# A minibinder against a YgiT-type zinc finger protein

The starting design is an 89-residue minibinder that lays its first and third helices against a YgiT-type zinc finger protein from a Spirochaetales bacterium. All structures and binding effects described here are computed predictions, and none is an experimental result.

Target sequence, possibly one domain of the protein: MMEEILCPHCQVVKTMTLIRQTEIFEEGGKSITYEIEFFRCPDCHEEWEEEAQLDRNLKAAREAYDRL

Starting binder sequence: KKKKNRFFNIKARVERLIDLFKEVLERLKSKKPDDEVEELIEEFIEIVEEFYEAEENSKDWESSLKVSRKFLKKLIKFQAKLVKLIKKN

Predicted starting complex, target first:
């Protein structure tokens, strides 16, 4: 999936790298993990989320929080 | 204080994006001063003012989360307008 995204740090519209990774959430001695997806600038490593990615990532984070 | 997951860190992400977009808009204004750039600057200023007012009125992290999520989406939509303007030229 190739999208042109403004890297606001580089101030250049470019193709960004799609990253999928596990994020760890720690609360009260418990550790919960969930999967997130975002774009990362290949030059400066600034992170970027599209609206759908933001919604999915926040839903995953909220669900992890609710399991505590 | 401590770096947290995306759920608790969203306000800082909005604030960082505001700073970065400010730099982008300043560059666009100096490079290509026209009505479209000025309209985007006015829209951006309104978004920023609304964000800080709403955050100032939020009293707990749940309220701040709702405000920050709303405004992060507004900034994502705004970025699409910046891309469209940049590519138009």
């Amino acid at each position: 999936m190739m999208e042109e995204i403004l890297c606001p740090h580089c101030q250049v519209v470019k193709t960004m790298t799609l990253i999928r990774q596990t994020e760890i959430f720690e609360e009260g001695g418990k550790s919960i993990t969930y999967e997130i997806e975002f774009f990362r600038c290949p030059d400066c490593h600034e992170e970027w989320e599209e609206e759908a990615q933001l919604d999915r990532n926040l839903k995953a984070a909220r669900e992890a929080y609710d399991r505590l | 204080k401590k770096k947290k997951n995306r759920f608790f860190n969203i306000k800082a992400r909005v604030e960082r994006l505001i700073d970065l977009f400010k730099e982008v808009l300043e560059r666009l204004k100096s490079k290509k001063p026209d009505d479209e750039v000025e309209e985007l600057i006015e829209e951006f200023i309104e978004i920023v003012e609304e964000f800080y007012e709403a955050e100032e009125n939020s009293k707990d992290w749940e309220s701040s989360l709702k405000v920050s999520r709303k405004f992060l989406k507004k900034l994502i939509k705004f970025q699409a307008k910046l891309v469209k303007l940049i590519k138009k030229n």

At one end of the interface, binder Phe7 rests on the target's helical residues Ala61, Arg62 and Tyr65, while binder Arg6 reaches a group of glutamates. In the middle, binder Leu17, Phe21, Ile76 and Gln79 gather around target Trp48. At the other end, binder Val24, Leu82, Val83 and Ile86 cover a patch that includes target Leu6, Pro8 and Val13.

Each variant is compared with the reference, the best design up to that point. A change is carried forward only when its variant becomes the reference.

## The start of helix 1

Changing binder Phe7 to Val puts the variant far behind in the prediction. The phenyl ring lies against target Ala61, Arg62 and Tyr65. Valine keeps Ala61, meets target Tyr34 and Leu58 and makes a backbone hydrogen bond to target Glu23, but it no longer reaches Arg62 or Tyr65. Nearby, binder Arg6 loses its salt bridge to target Glu23, and binder Phe8 leaves Tyr65. A short, beta-branched residue is a poor fit for a helix and may unsettle this whole segment.

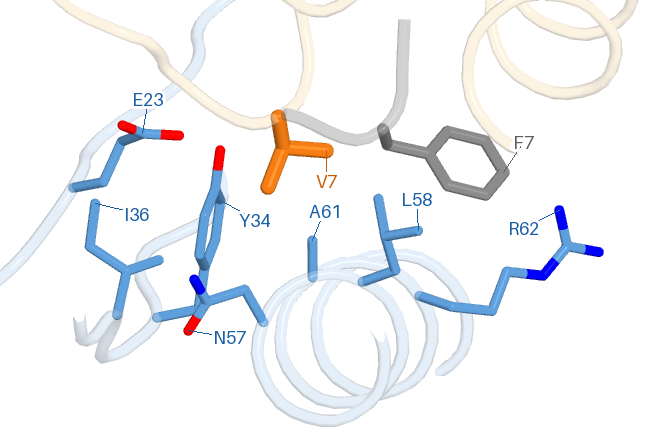
Binder Phe7 to Val, with the old side chain in gray, the new one in orange and target residues, including Tyr34, Leu58, Ala61 and Arg62, in blue. Dashes in these pictures mark polar contacts in a single prediction; the discussion ignores those that don't recur across predictions.

The variant with binder Arg6 to Val ranks worse. Arginine forms salt bridges with target Glu23, Glu47 and Glu49 and lies against target Ile36, whereas valine holds no lasting contact. This acidic area probably calls for both the length and the positive charge of arginine.

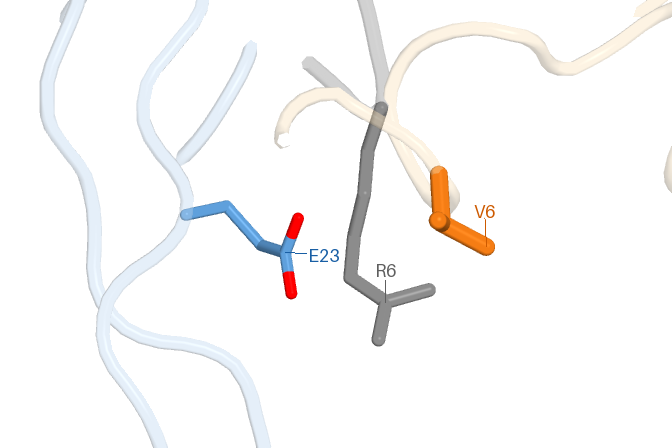
Binder Arg6 to Val beside target Glu23, with the old binder superimposed on the new pose.

Binder Asn9 to Arg comes out ahead in the prediction and becomes the reference. Asparagine has no stable partner on the target, while arginine forms a salt bridge with target Glu23. Binder Arg6 also settles against target Asn57 and Leu58, and binder Arg13 pairs with target Glu46. In exchange, Arg6 gives up target Glu47, and binder Phe8 leaves target Phe25 and Tyr65. The likely benefit is that an idle position now complements the target's negative charge.

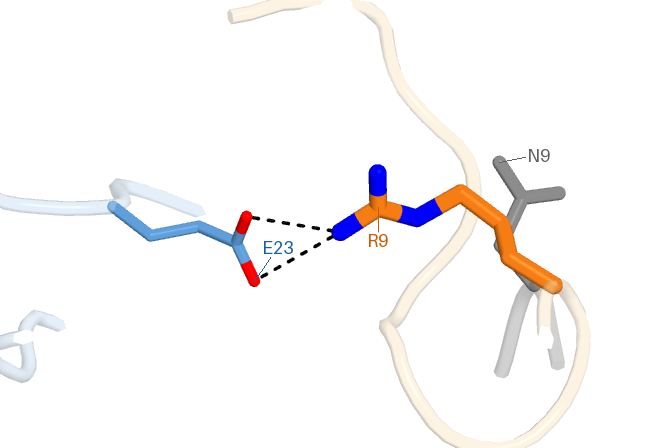
Binder Asn9 to Arg, shown with target Glu23.

## Helix 3 and the N-terminal region

With binder Lys73 to Tyr, the design ranks worse than the new reference. Both side chains lie along target Glu51 and Leu54, but the lysine's salt bridge to target Asp55 becomes a hydrogen bond from tyrosine. The position stays in contact with the same residues, which suggests that charge matters more than added bulk on this acidic helix.

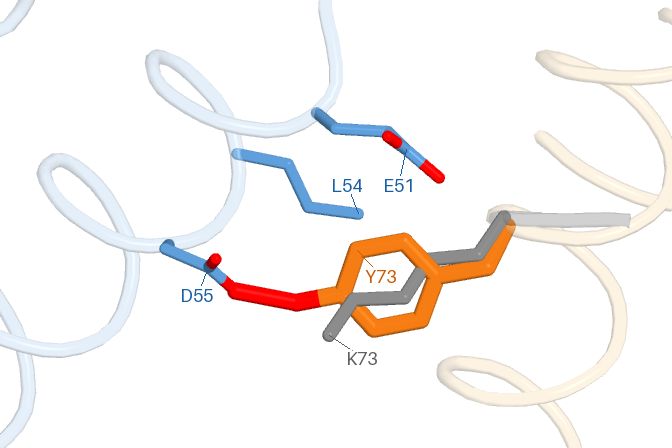
Binder Lys73 to Tyr against target Glu51, Leu54 and Asp55.

Changing binder Trp61 to Met leaves the variant behind in the prediction. Tryptophan only grazes target Arg62, and methionine has no persistent contact. The differences appear in helix 1, where binder Phe7 loses target Ala61 and Tyr65, and binder Arg6 leaves target Leu58 while gaining backbone hydrogen bonds. The contacts of position 61 itself do not explain the result.

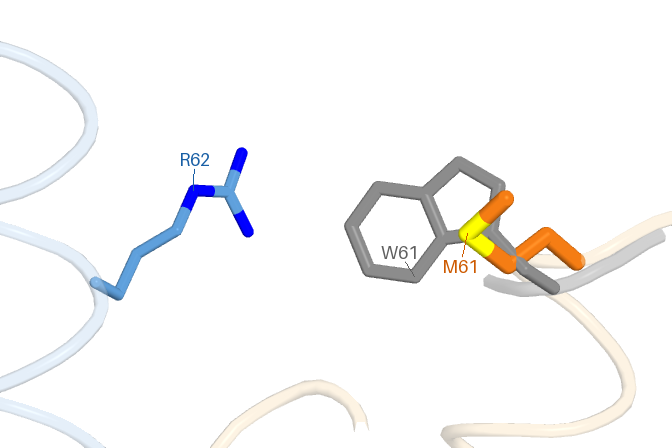
Binder Trp61 to Met near target Arg62.

Binder Arg9 to Glu ranks worse. The salt bridge to target Glu23 disappears, glutamate finds no replacement, and binder Arg13 loses its links to target Glu46 and the Glu47 backbone. Of asparagine, arginine and glutamate, only the positive residue engages the target from here, so charge complementarity is a reasonable explanation.

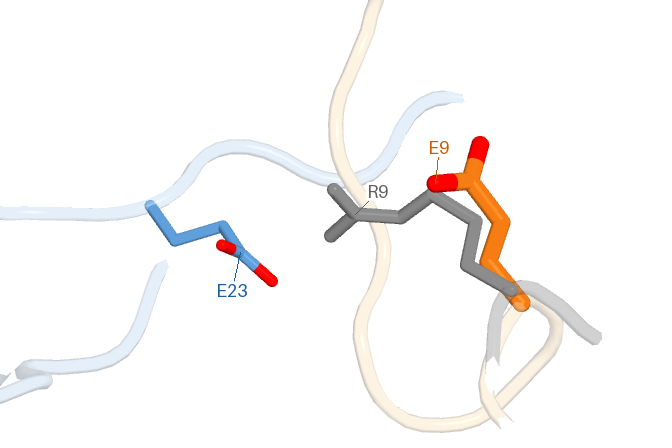
Binder Arg9 to Glu, shown with target Glu23.

The prediction is about level for binder Lys1 to Met, and lysine stays. Neither residue keeps a contact with the target from the tip of the N-terminal loop, so the interface appears to have little to gain or lose.

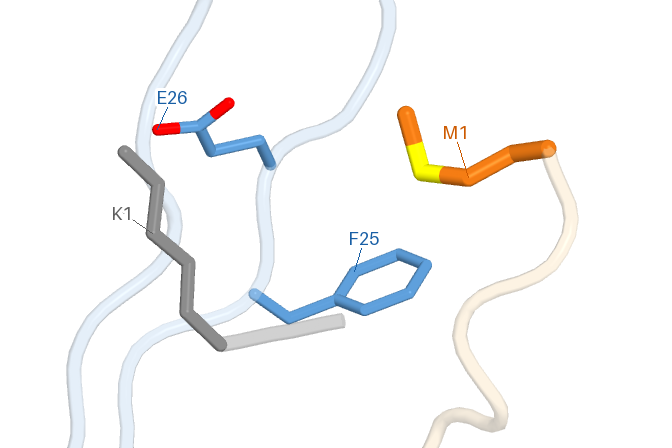
Binder Lys1 to Met near target Phe25 and Glu26, with the old binder overlaid on the new pose.

Binder Leu65 to Met comes out behind in the prediction. Either side chain merely brushes target Arg62, so direct contact offers no explanation. Elsewhere, binder Arg9 loses its salt bridge to target Glu23 and binder Arg6 leaves target Asn57 and Leu58, although salt bridges form to target Glu47 and Glu49. The more flexible methionine may act indirectly, by altering how helix 1 sits.

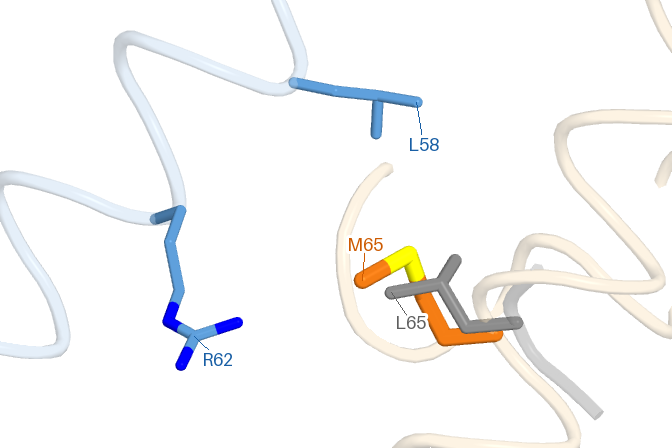
Binder Leu65 to Met beside target Leu58 and Arg62.

## The target's N-terminal strand and the interface edges

The variant carrying binder Gln79 to Asn ranks better and takes over as the reference, with Arg9 retained. Both amides lie against target Leu6 and Trp48, but asparagine, shorter by one methylene, also hydrogen bonds to the backbone of Leu6. Around it, binder Val83 gains target Ile5 and binder Leu17 gains target Pro8. Farther off, binder Arg13 switches from target Glu46 to Glu49, and binder Phe7 loses target Tyr65. The shorter side chain seems to place its amide at a suitable distance from the strand while letting its hydrophobic neighbors fit closely.

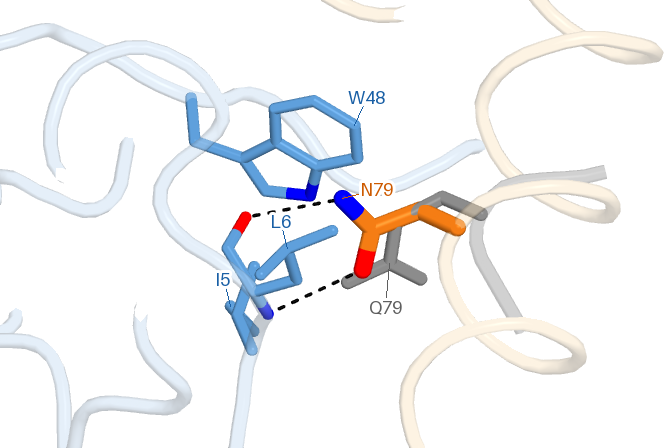
Binder Gln79 to Asn among target Ile5, Leu6 and Trp48.

Binder Trp61 to Asp ranks about the same as this reference and is not kept. The glancing contact with target Arg62 goes, and aspartate forms no salt bridge in its place. In helix 1, binder Arg6 and Phe7 lose some packing while binder Phe8 regains target Tyr65. The large ring is apparently dispensable, so its loss alone is unlikely to account for the methionine result.

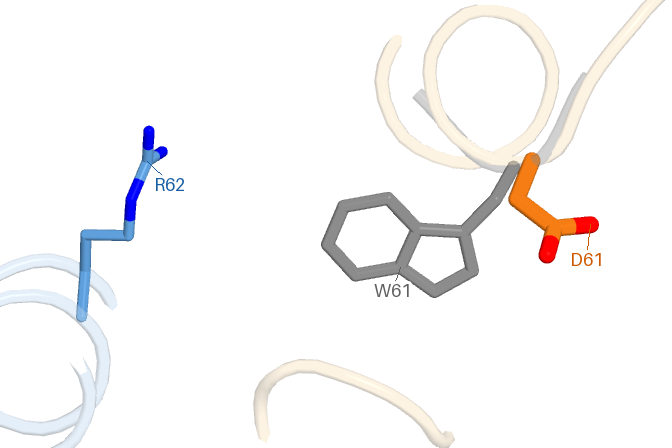
Binder Trp61 to Asp near target Arg62.

Changing binder Arg16 to Asn makes little difference to the ranking, and arginine remains. Its salt bridge to target Glu46 is lost, as is the one between binder Arg9 and target Glu23. Meanwhile, binder Arg6 pairs with target Glu47, and the binder's own Glu23 hydrogen bonds to target Gln11. These gains may offset the losses, or the bridge from position 16 may be worth little.

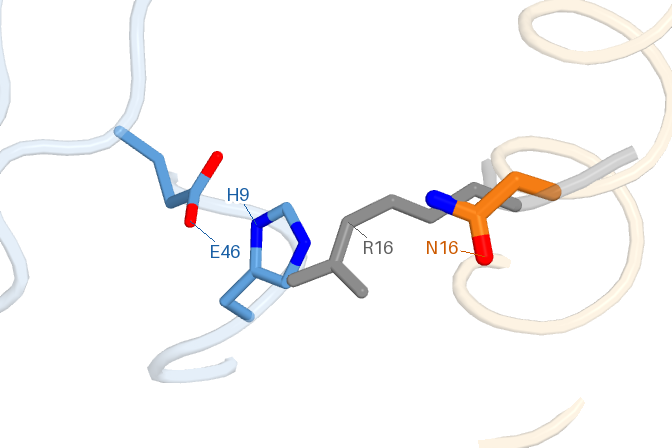
Binder Arg16 to Asn, shown with target His9 and Glu46.

Binder Lys87 to Asn comes out roughly even in the prediction, leaving the reference unchanged. Lysine pairs with target Glu4, whereas asparagine only skims target Glu4 and Val13, and binder Val24 loses touch with target Leu6. A salt bridge at the end of an interface competes with water, which may be why this one can be spared.

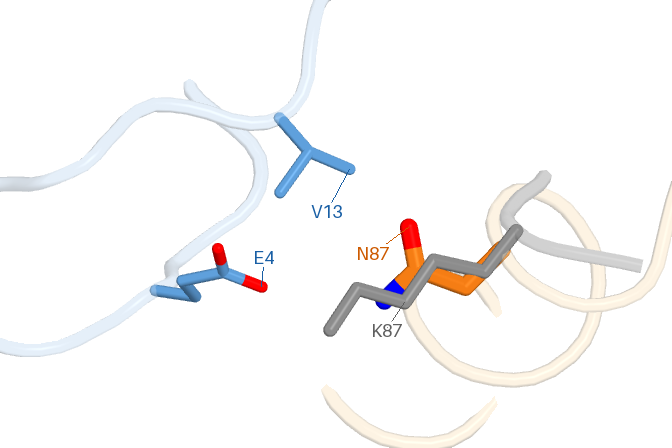
Binder Lys87 to Asn beside target Glu4 and Val13.

## Helix 1 along the target's loop and helix

With binder Leu20 to Ser, the variant comes out ahead in the prediction and becomes the reference, keeping Arg9 and Asn79. Leucine rests on target Pro8 and His9. Serine still touches Pro8 and adds hydrogen bonds to its backbone and to target Gln11. Binder Glu23 and Arg27 also gain hydrogen bonds to Gln11, the latter to its backbone, while binder Phe21 shifts from target Pro8 to Leu6. A small hydroxyl side chain plausibly suits this loop because it can satisfy polar groups that leucine can only cover.

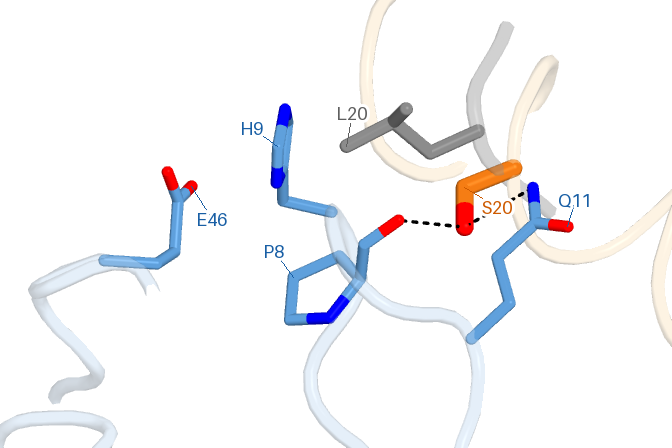
Binder Leu20 to Ser with target Pro8, His9, Gln11 and Glu46.

Binder Phe7 to Glu ranks about level with the reference, so phenylalanine stays. The ring's contacts with target Leu58, Ala61 and Arg62 give way to a salt bridge with Arg62, and binder Arg9 loses its bridge to target Glu23. An aromatic ring is therefore not essential in this setting. Phenylalanine and glutamate both reach Arg62 and are not beta-branched, and either feature might separate them from valine, although valine was tested in the starting design.

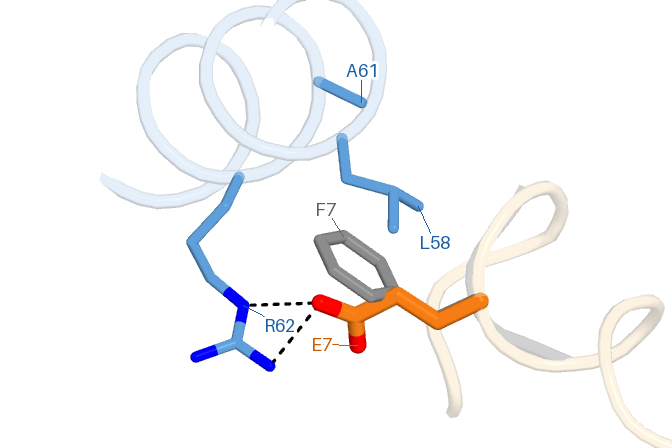
Binder Phe7 to Glu against target Leu58, Ala61 and Arg62.

## The polar rim

Changing binder Lys2 to Asn leaves the ranking essentially where it is, and the change is dropped. Neither residue engages the target in a lasting way. Binder Phe7 regains contact with target Tyr65, with no evident predicted benefit.

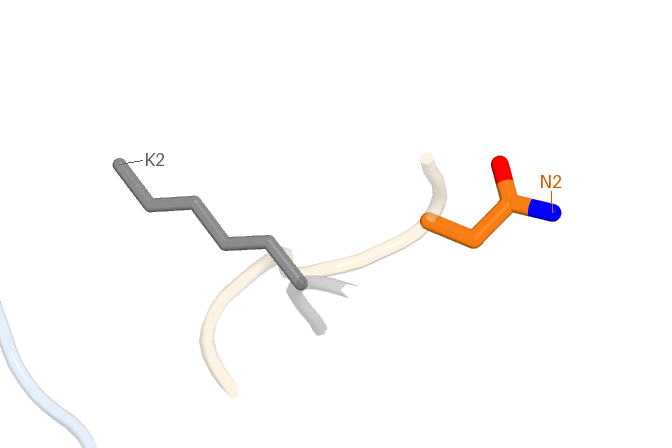
Binder Lys2 to Asn, with the old binder superimposed on the new pose and no target residue near enough to draw.

Binder Ala80 to Lys comes out about even in the prediction and is not carried forward. Alanine has no regular contact with the target, while lysine reaches target Glu50 to form a salt bridge. The cost of ordering a flexible side chain and partly removing its water may cancel the attraction.

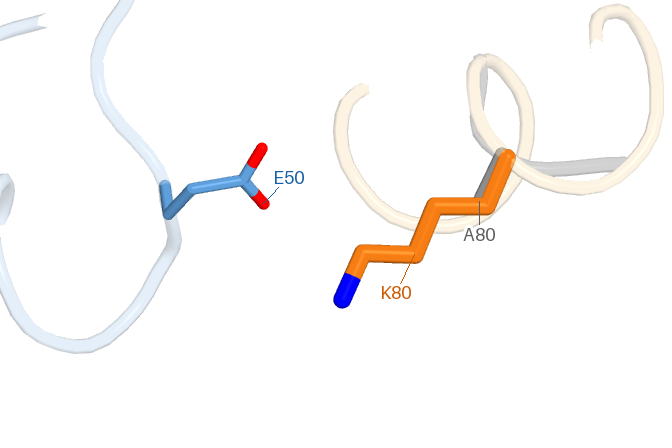
Binder Ala80 to Lys beside target Glu50.

For binder Glu23 to Ala, the ranking is much the same, and glutamate is retained. Its hydrogen bond to target Gln11 dwindles to a faint touch, and binder Arg16 loses its salt bridge to target Glu46. Binder Ser20 and Arg27 also bond to Gln11, which may make the glutamate redundant.

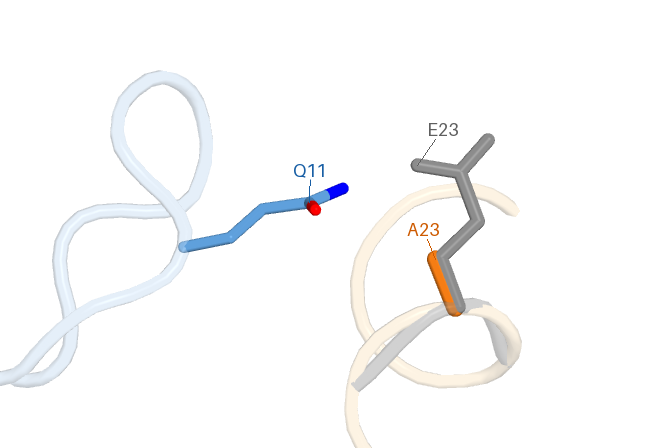
Binder Glu23 to Ala next to target Gln11.

## The interface as a whole

The best design combines Asn9 to Arg, Gln79 to Asn and Leu20 to Ser. It ranks far better than the starting design, and its interface is predicted with confidence.

Final binder sequence: KKKKNRFFRIKARVERLIDSFKEVLERLKSKKPDDEVEELIEEFIEIVEEFYEAEENSKDWESSLKVSRKFLKKLIKFNAKLVKLIKKN

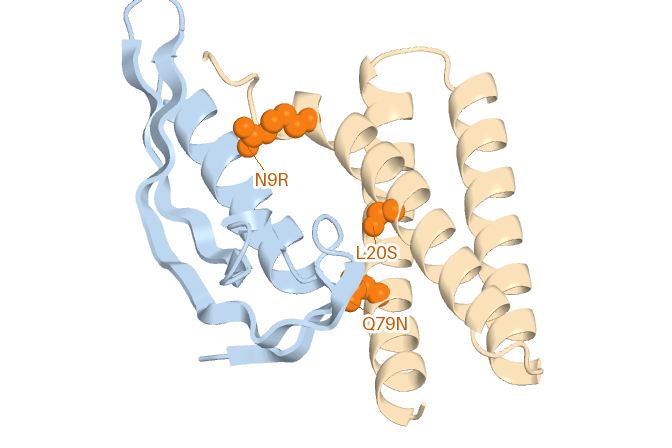
The final complex, with the target in pale blue, the binder in pale orange and the side chains that differ from the start as orange spheres.

The predictions favor long, positive side chains at particular acidic sites: binder Arg6 and Arg9 at target Glu23, Arg6 also at target Glu49, and binder Lys73 at target Asp55. Along the target's N-terminal strand and loop, they favor short polar residues that can bond to the backbone, with binder Asn79 at target Leu6 and binder Ser20 at target Pro8.

Around these, the modelled hydrophobic contact comes from binder Leu17 and Ile76 on target Trp48, binder Phe21, Val24, Leu82 and Val83 on target Leu6, and binder Ile10 and Leu72 on target Leu58 and Leu54. No variant tests these positions, so their importance is inferred from the structure. Binder position 7 appears to need a side chain that reaches target Arg62, through either packing or charge.

Salt bridges from binder positions 16, 80 and 87 look optional, and the changes tried at positions 1, 2 and 23 matter little. The predictions argue against valine at binder position 6 and especially 7, a negative charge at 9, tyrosine in place of the charge at 73, and methionine at 61 or 65, even though those last two positions hardly meet the target.